The target is a metallophosphoesterase family protein from Gammaproteobacteria.

Target sequence: MNQPSALSDNNQHIKVVDVAGFRIAGLGGVFLGRNWRPGELPKWQNRKHWLKFTPKNVKKIPLKLDHSIWYHEFDQMKKKIRADILVTHEAPSCHRYGFEVIDELAEAIGAQAIFHGHHHEYYRDSVNNNIQVTGVAIGRVVNLAGDELMTIIGNH

Starting minibinder: MIKVRIDRILSTEEFHIFEFELISDDDDETEYAYVIYLKETGEAHPFSVNEDAIDEMLEANGLDDYDDEKDKLKKFNKLLAKLIEEYLNQ

Co-folded model of the target and the binder:
């Protein structure tokens, strides 16, 4: 198990789940300039590409790079999935530090709602005129309509 | 070593969505993974998680002795459910 396996199989990073009549897709991670900064050409297509062009004494992708959003995985998500709800860590363009490519992803997959990150204050907005956006504050939780729920200590 | 923080972001009558922050001591870096937890069954279903994060979490919890890919994912889903239930019972 400690030997590097061939990077031949599909990554489970991109997945759609069907629950309670909703298709829900997720995209974790952050955009990282030394990998792919939206608006620029990606420096690396995927992890296999990076490993091929590093010194042979490098056995492991640095965790920051490994955990960032890789162009190929993002592009595959845009092309191959359909969902009603998109959950992301990075914000769409309606946020001060958001990214238009998140708007484009939601539109391409057919999502009507985006929920993102606990690290921002709560807000509701929209992108592309009709895609609802909810930013979720740390320690808070929302319902599907984007309404904050009352926090009850010990509630399961 | 991997540290895990769990935050609930979405709640419905049928399920929760949790964000898992996977924090590595090596680079002080965080990965964000998303998990649906089904309230009726107690099952956890990850729907955005990096494959290396699965490996790291299983290894850190002594669960890296799986037989094949299906057994690996079954162990991972059970680990996630356990962690979520511990979070909910705090």
């Amino acid at each position: 198990m400690n030997q590097p396996s061939a990077l031949s199989d599909n990554n489970q990073h991109i997945k759609v789940v069907d629950v309670a009549g909703f298709r829900i897709a997720g995209l974790g991670g952050v955009f990282l300039g030394r990998n792919w900064r939206p608006g620029e050409l990606p420096k690396w297509q995927n992890r296999k590409h990076w490993l091929k062009f590093t010194p042979k004494n490098v056995k492991k992708i640095p965790l920051k790079l490994d955990h960032s959003i890789w162009y190929h995985e993002f592009d595959q998500m845009k092309k191959k999935i359909r969902a009603d709800i998109l959950v992301t860590h990075e914000a769409p363009s309606c946020h001060r530090y958001g990214f238009e490519v998140i708007d484009e992803l939601a539109e391409a997959i057919g999502a009507q709602a985006i929920f993102h990150g606990h690290h921002h204050e709560y807000y509701r907005d929209s992108v592309n005129n009709n895609i609802q956006v909810t930013g979720v504050a740390i320690g808070r939780v929302v319902n599907l309509a984007g309404d904050e729920l009352m926090t009850i200590i010990g509630n399961h | 070593m991997i540290k895990v923080r769990i935050d609930r972001i979405l709640s419905t009558e049928e399920f929760h969505i949790f964000e898992f922050e996977l924090i590595s001591d090596d680079d002080d870096e965080t990965e964000y993974a998303y998990v649906i937890y089904l309230k009726e069954t107690g099952e956890a279903h990850p729907f955005s998680v990096n494959e290396d994060a699965i490996d790291e979490m299983l290894e850190a919890n002594g669960l890296d002795d799986y037989d094949d890919e299906k057994d690996k994912l079954k162990k991972f889903n059970k680990l996630l459910a356990k962690l979520i239930e511990e979070y909910l019972n705090q």

All structures and binding outcomes here are computed predictions, not measurements.

## Binder position 34

What happens to predicted affinity when Y34T is introduced? It holds steady, and the starting design remains the incumbent. The binder's strand residue Tyr34 lies against target Val87 and Thr88 and hydrogen-bonds to the backbone of Thr88 and His89. The shorter threonine keeps only Val87, so those bonds appear dispensable in this design.

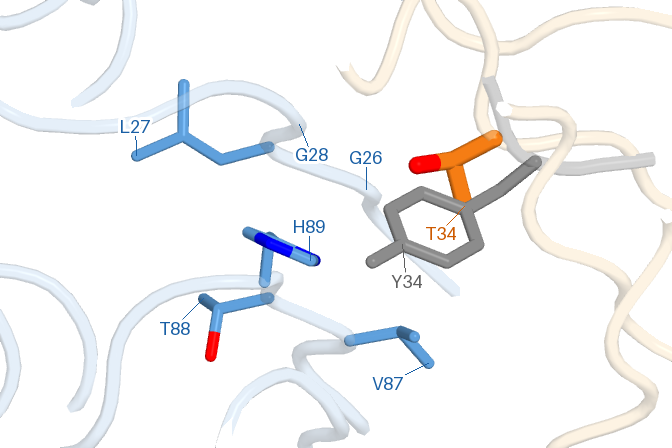
Y34T near target Val87, Thr88 and His89, with the old side chain gray, the new one orange and target residues blue. The close-ups each come from a single predicted structure, whose polar contacts are dashed; some don't hold up in repeat predictions, and the text doesn't count them.

## Binder position 52

Judge the D52S variant: does predicted binding drop? No, it climbs, and this variant becomes the incumbent. Asp52, in the binder's first helix, puts a negative charge beside target Asp66. Neutral serine hydrogen-bonds to Asp66 and His67, probably turning a repulsion into an attraction.

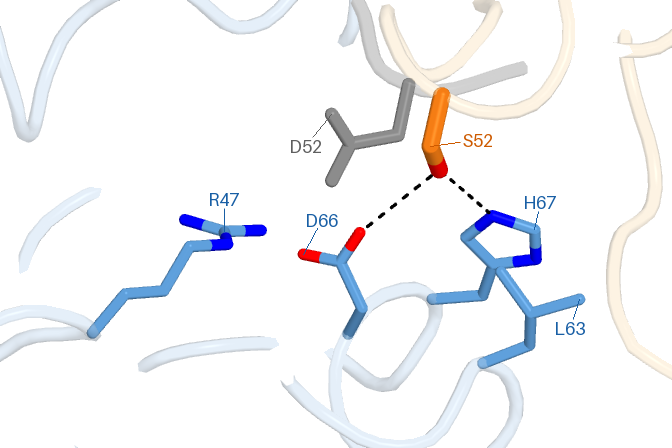
D52S near target Asp66 and His67.

## Binder positions 52 and 89

Would S52Q+N89S make modelled binding worse or better? Neither, so the incumbent stays. Glutamine gives up serine's bond to target His67 but keeps the one to Asp66, adds another to the Ile61 backbone and touches Lys60 and Leu63. A longer neutral, polar side chain seems acceptable here. Binder position 89, in the second helix, has no lasting target contact either way.

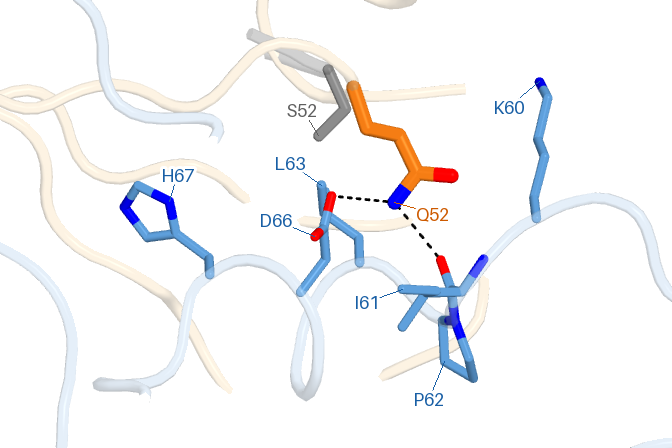
S52Q near target Lys60, Ile61, Leu63 and Asp66.

## Binder position 12

What does T12I do to predicted affinity? Very little, and it is not kept. Threonine and isoleucine both rest against target Leu144 from this binder loop, so the extra hydrophobicity finds no new partner.

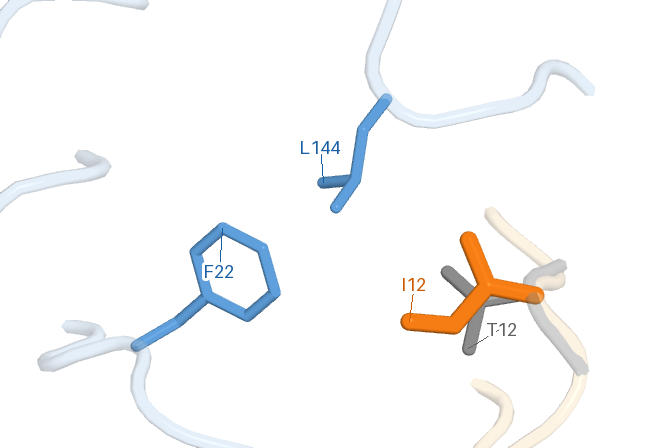
T12I near target Phe22 and Leu144.

## Binder position 15

Does F15V lower predicted binding? Yes, sharply, and the incumbent stays. From the binder's second strand, Phe15 covers target Val19, Ala20 and Ile24, while valine reaches only Val19. Both are hydrophobic, so the ring's size and reach are probably what matter.

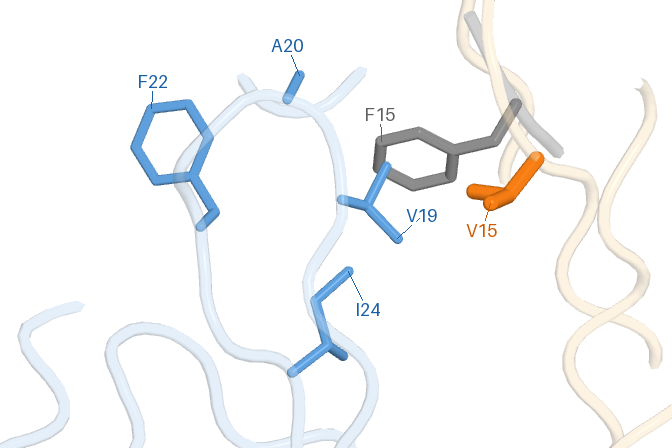
F15V near target Val19, Ala20 and Ile24.

## Binder positions 48 and 52

Is S48N+S52K expected to bind worse or better? Worse, so it is dropped. The binder's loop residue Ser48 nestles against target Gly26 and bonds to the Gly28 backbone; asparagine instead bonds only to the Gly26 backbone. Lys52, despite a charge opposite to that of target Asp66, merely touches Leu63 and loses the bonds to Asp66 and His67. Either substitution could be responsible.

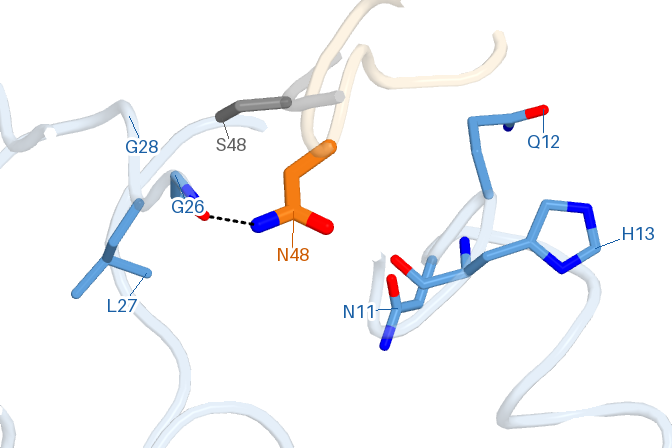
S48N near target Gly26 and Gly28.

## Binder position 90

How does predicted affinity respond to Q90L? It stays level, leaving the incumbent in place. The binder's terminal glutamine only grazes target Ile153, and leucine finds no consistent partner, so this position seems peripheral.

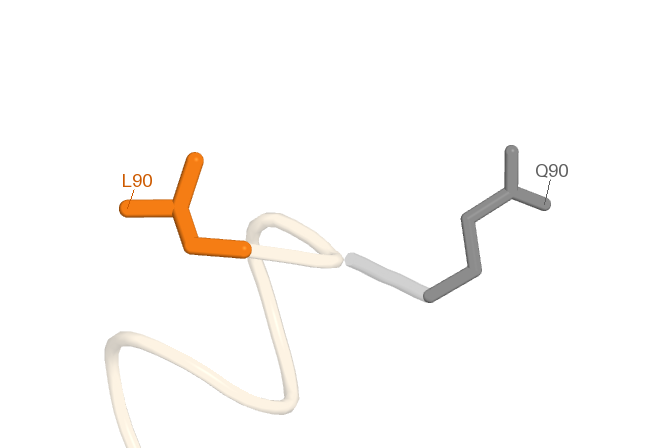
Q90L, with the old binder overlaid on the new pose and no target residue near enough to draw.

## Binder position 50

Judge N50T: does modelled binding drop? No, it holds steady, and the incumbent is unchanged. Asparagine and threonine, both small and polar, lean on target His67 from this binder loop and appear interchangeable.

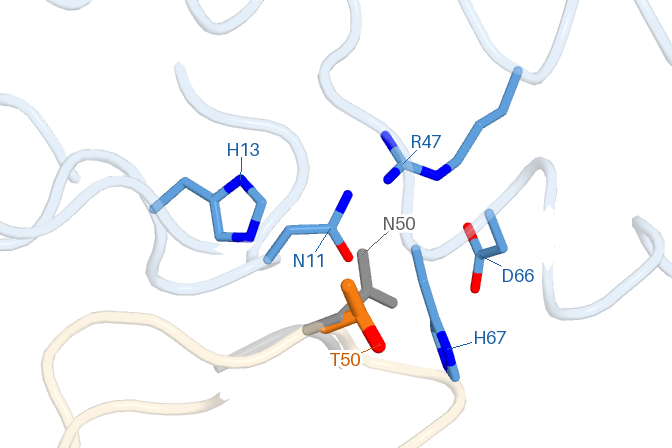
N50T near target Asp66 and His67.

## Binder position 47

Would F47W make predicted binding worse or better? Worse, so phenylalanine stays. Phe47, on the binder's fourth strand, sits against target Val17, Ile24, Ala25, Gly26 and Val87. Tryptophan adds contact with Lys15, including a bond to its backbone, but loses Val87. Binder Ile17 also leaves target Ile24, and binder Tyr34 loses its bond to target His89, suggesting that the larger ring disturbs its neighbors.

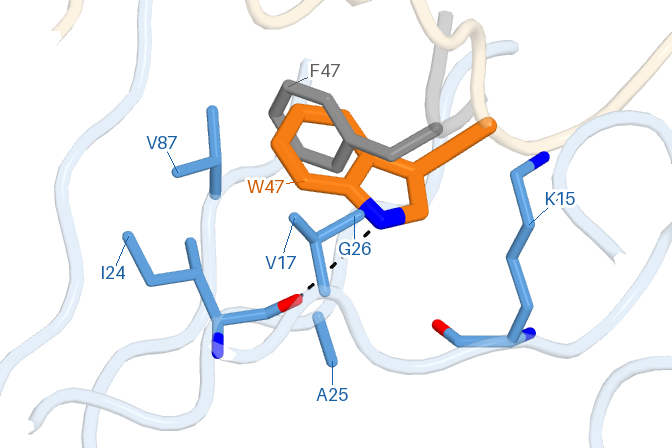
F47W near target Lys15, Val17, Ile24 and Val87.

## Binder position 32

What happens to predicted affinity with Y32F? It barely moves, and the variant is not kept. Without its hydroxyl, this binder strand residue leaves target His89 and just brushes His67. Binder Glu31 shifts the opposite way, from His67 to His89, which may compensate.

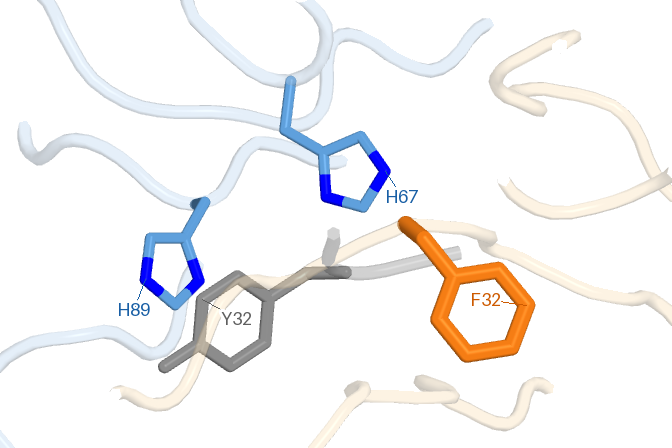
Y32F near target His67 and His89.

## Binder positions 29 and 36

Does E29D+I36E reduce predicted binding? No, it climbs, and both substitutions join Ser52 in the new incumbent. Both lie on the binder's third strand. Glu29 has no stable contact in the previous incumbent, whereas the shorter aspartate meets target Leu63 and Lys64 and hydrogen-bonds to His67. Glu36 keeps isoleucine's contact with target Val17 but loses Ile24. Asp29 looks the likelier source of the gain, though neither is tested alone.

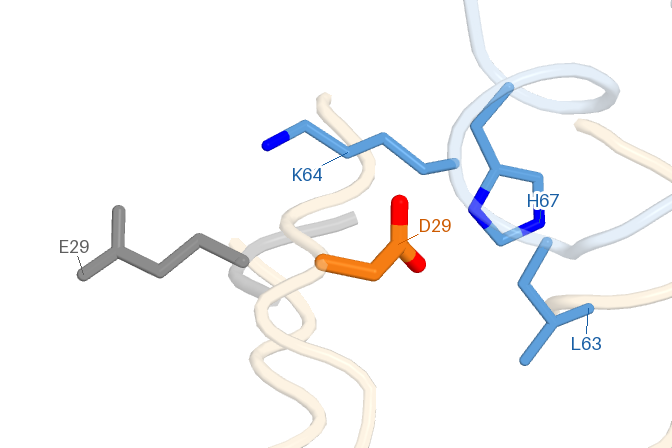
E29D near target Leu63, Lys64 and His67.

## Binder positions 31 and 34

Is E31F+Y34P expected to bind worse or better? Far worse, and the incumbent stands. On the binder's third strand, Phe31 touches target His67 as glutamate does. Pro34 touches target Gly26 and Leu27 but loses tyrosine's hold on Val87, Thr88 and His89, and binder Asp29 loses its bond to His67. Since threonine was tolerated at 34 earlier, proline may be distorting the strand, though Phe31 could share the blame.

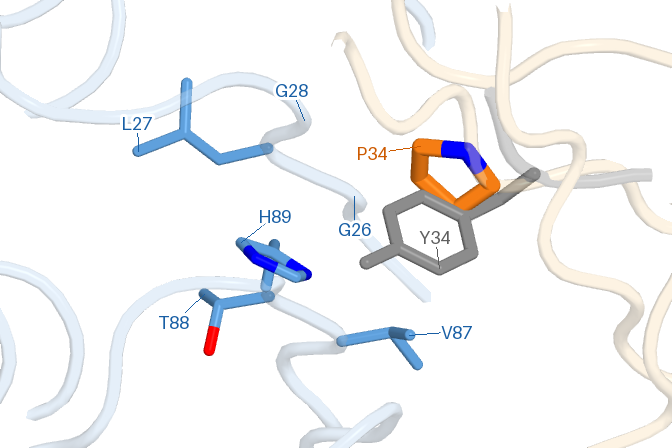
Y34P near target Gly26, Leu27, Val87, Thr88 and His89.

## Binder positions 8 and 69

What does R8L+E69Q do to predicted affinity? It lowers it, so neither substitution is kept. On the binder's first strand, Leu8 retains arginine's contact with target Val141 and adds Ile152. In the second helix, Gln69 skims target Asn10, where glutamate has no regular partner. These contacts do not explain the decline.

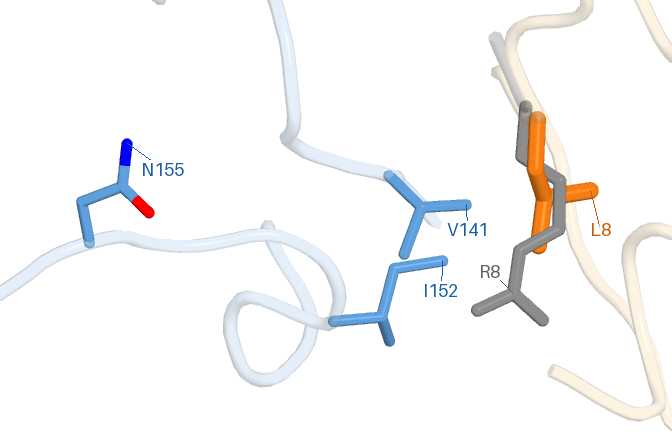
R8L near target Val141 and Ile152.

## Binder positions 28 and 48

Judge D28H+S48D: does modelled binding drop? Yes, steeply, and the incumbent stays. Binder strand residue 28 loses only a faint contact with target Lys64. Asp48 gives up serine's bond to the target Gly26 backbone, keeps the one to Gly28, and gains a salt bridge with Lys15, a backbone bond with Ile14 and contact with Leu27. Enclosing a charge against backbone may cost more than these contacts repay, but the substitutions are not separated.

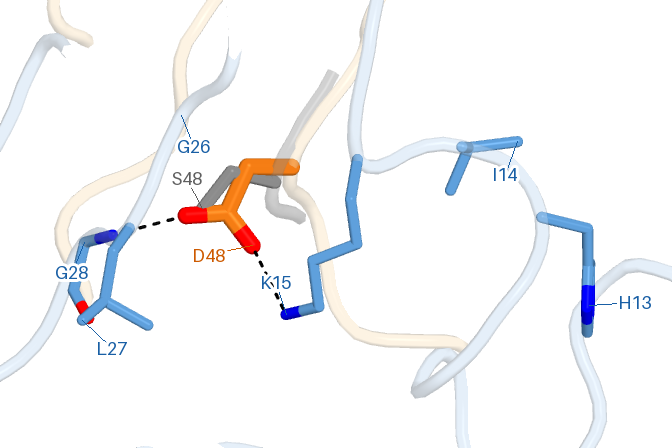
S48D near target Ile14, Lys15, Gly26 and Gly28.

## Binder positions 34 and 53

Would Y34W+A53L make predicted binding worse or better? Far worse, so it is discarded. Trp34 keeps tyrosine's contacts with target Gly26, Val87 and Thr88, but bonds to the backbone of Leu27 instead of Thr88 and His89. In the binder's first helix, Leu53 loses alanine's light touch on target His67, and binder Asp29 parts from Leu63 and His67. Added bulk at either position may displace that edge of the interface.

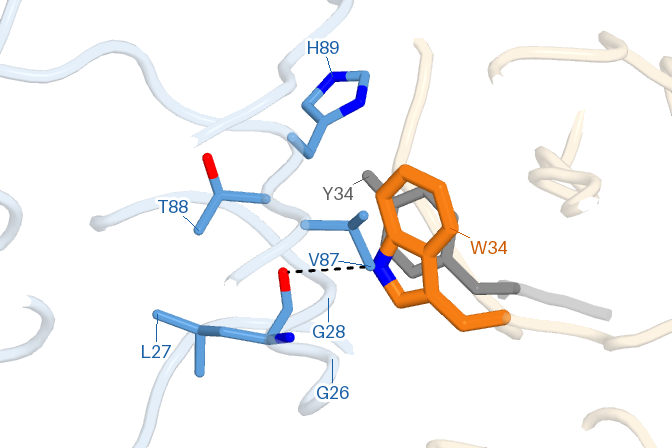
Y34W near target Leu27, Val87, Thr88 and His89.

## Binder positions 19 and 36

What happens to predicted affinity with E19Y+E36K? It falls sharply, and the incumbent stays. The binder's strand residue Glu19 hydrogen-bonds to target His89 and His118, while Glu36 touches Val17. The variant cannot be placed reliably on the target, so its contacts are unknown. Losing the carboxylate between the histidines is a plausible cause, as is the charge reversal at 36.

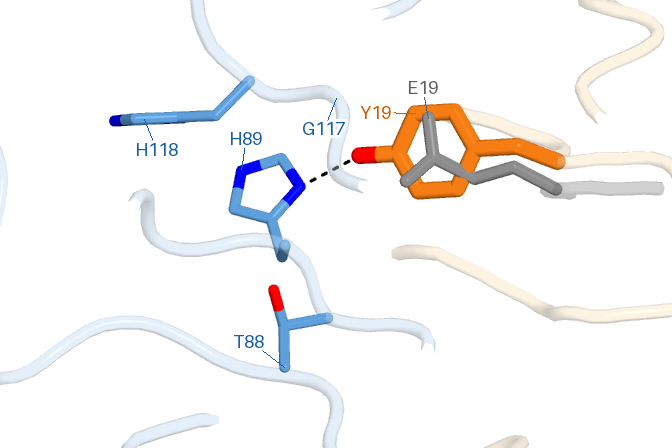
E19Y near target His89 and His118.

## What the target asks of a binder

The best design carries E29D+I36E+D52S. It is predicted to bind far better than the start, with a confidently modelled interface.

Final sequence: MIKVRIDRILSTEEFHIFEFELISDDDDDTEYAYVEYLKETGEAHPFSVNESAIDEMLEANGLDDYDDEKDKLKKFNKLLAKLIEEYLNQ

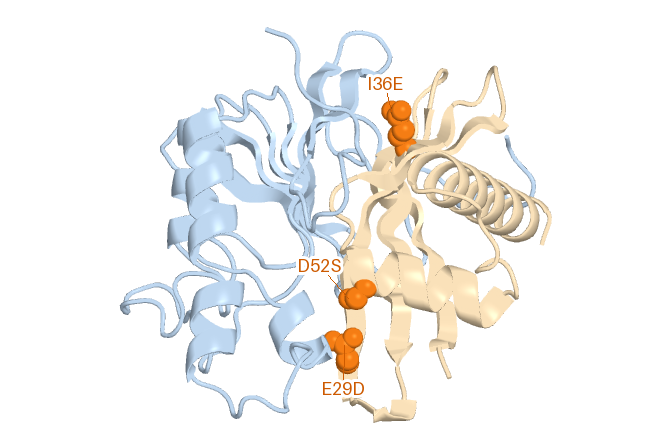
The final complex, target pale blue and binder pale orange, with side chains that differ from the start as orange spheres.

The predictions favor phenylalanine at binder positions 15 and 47, covering the target's hydrophobic surface around Val17, Val19 and Ile24. Shrinking the first to valine or enlarging the second to tryptophan weakens modelled binding. Near target Asp66 and His67, they favor a neutral hydrogen-bonding residue at binder 52, serine or glutamine, over a negative charge. Binder Asp29 also engages His67, though its benefit is seen only together with Glu36.

The best model also has binder Ile9 and Ser11 bonding backbone to backbone with target Val142, Glu19 bridging target His89 and His118, and a small Ser48 against target Gly26 and Gly28. Binder positions 12, 32, 50 and 90 tolerate the substitutions tried, as does 34 with threonine in the starting design.

With less certainty, since each comes paired with another substitution, the predictions argue against proline or tryptophan at binder 34, asparagine or aspartate at 48, lysine at 52 or 36, and tyrosine at 19. Overall they favor close fit and compatible charge over added bulk.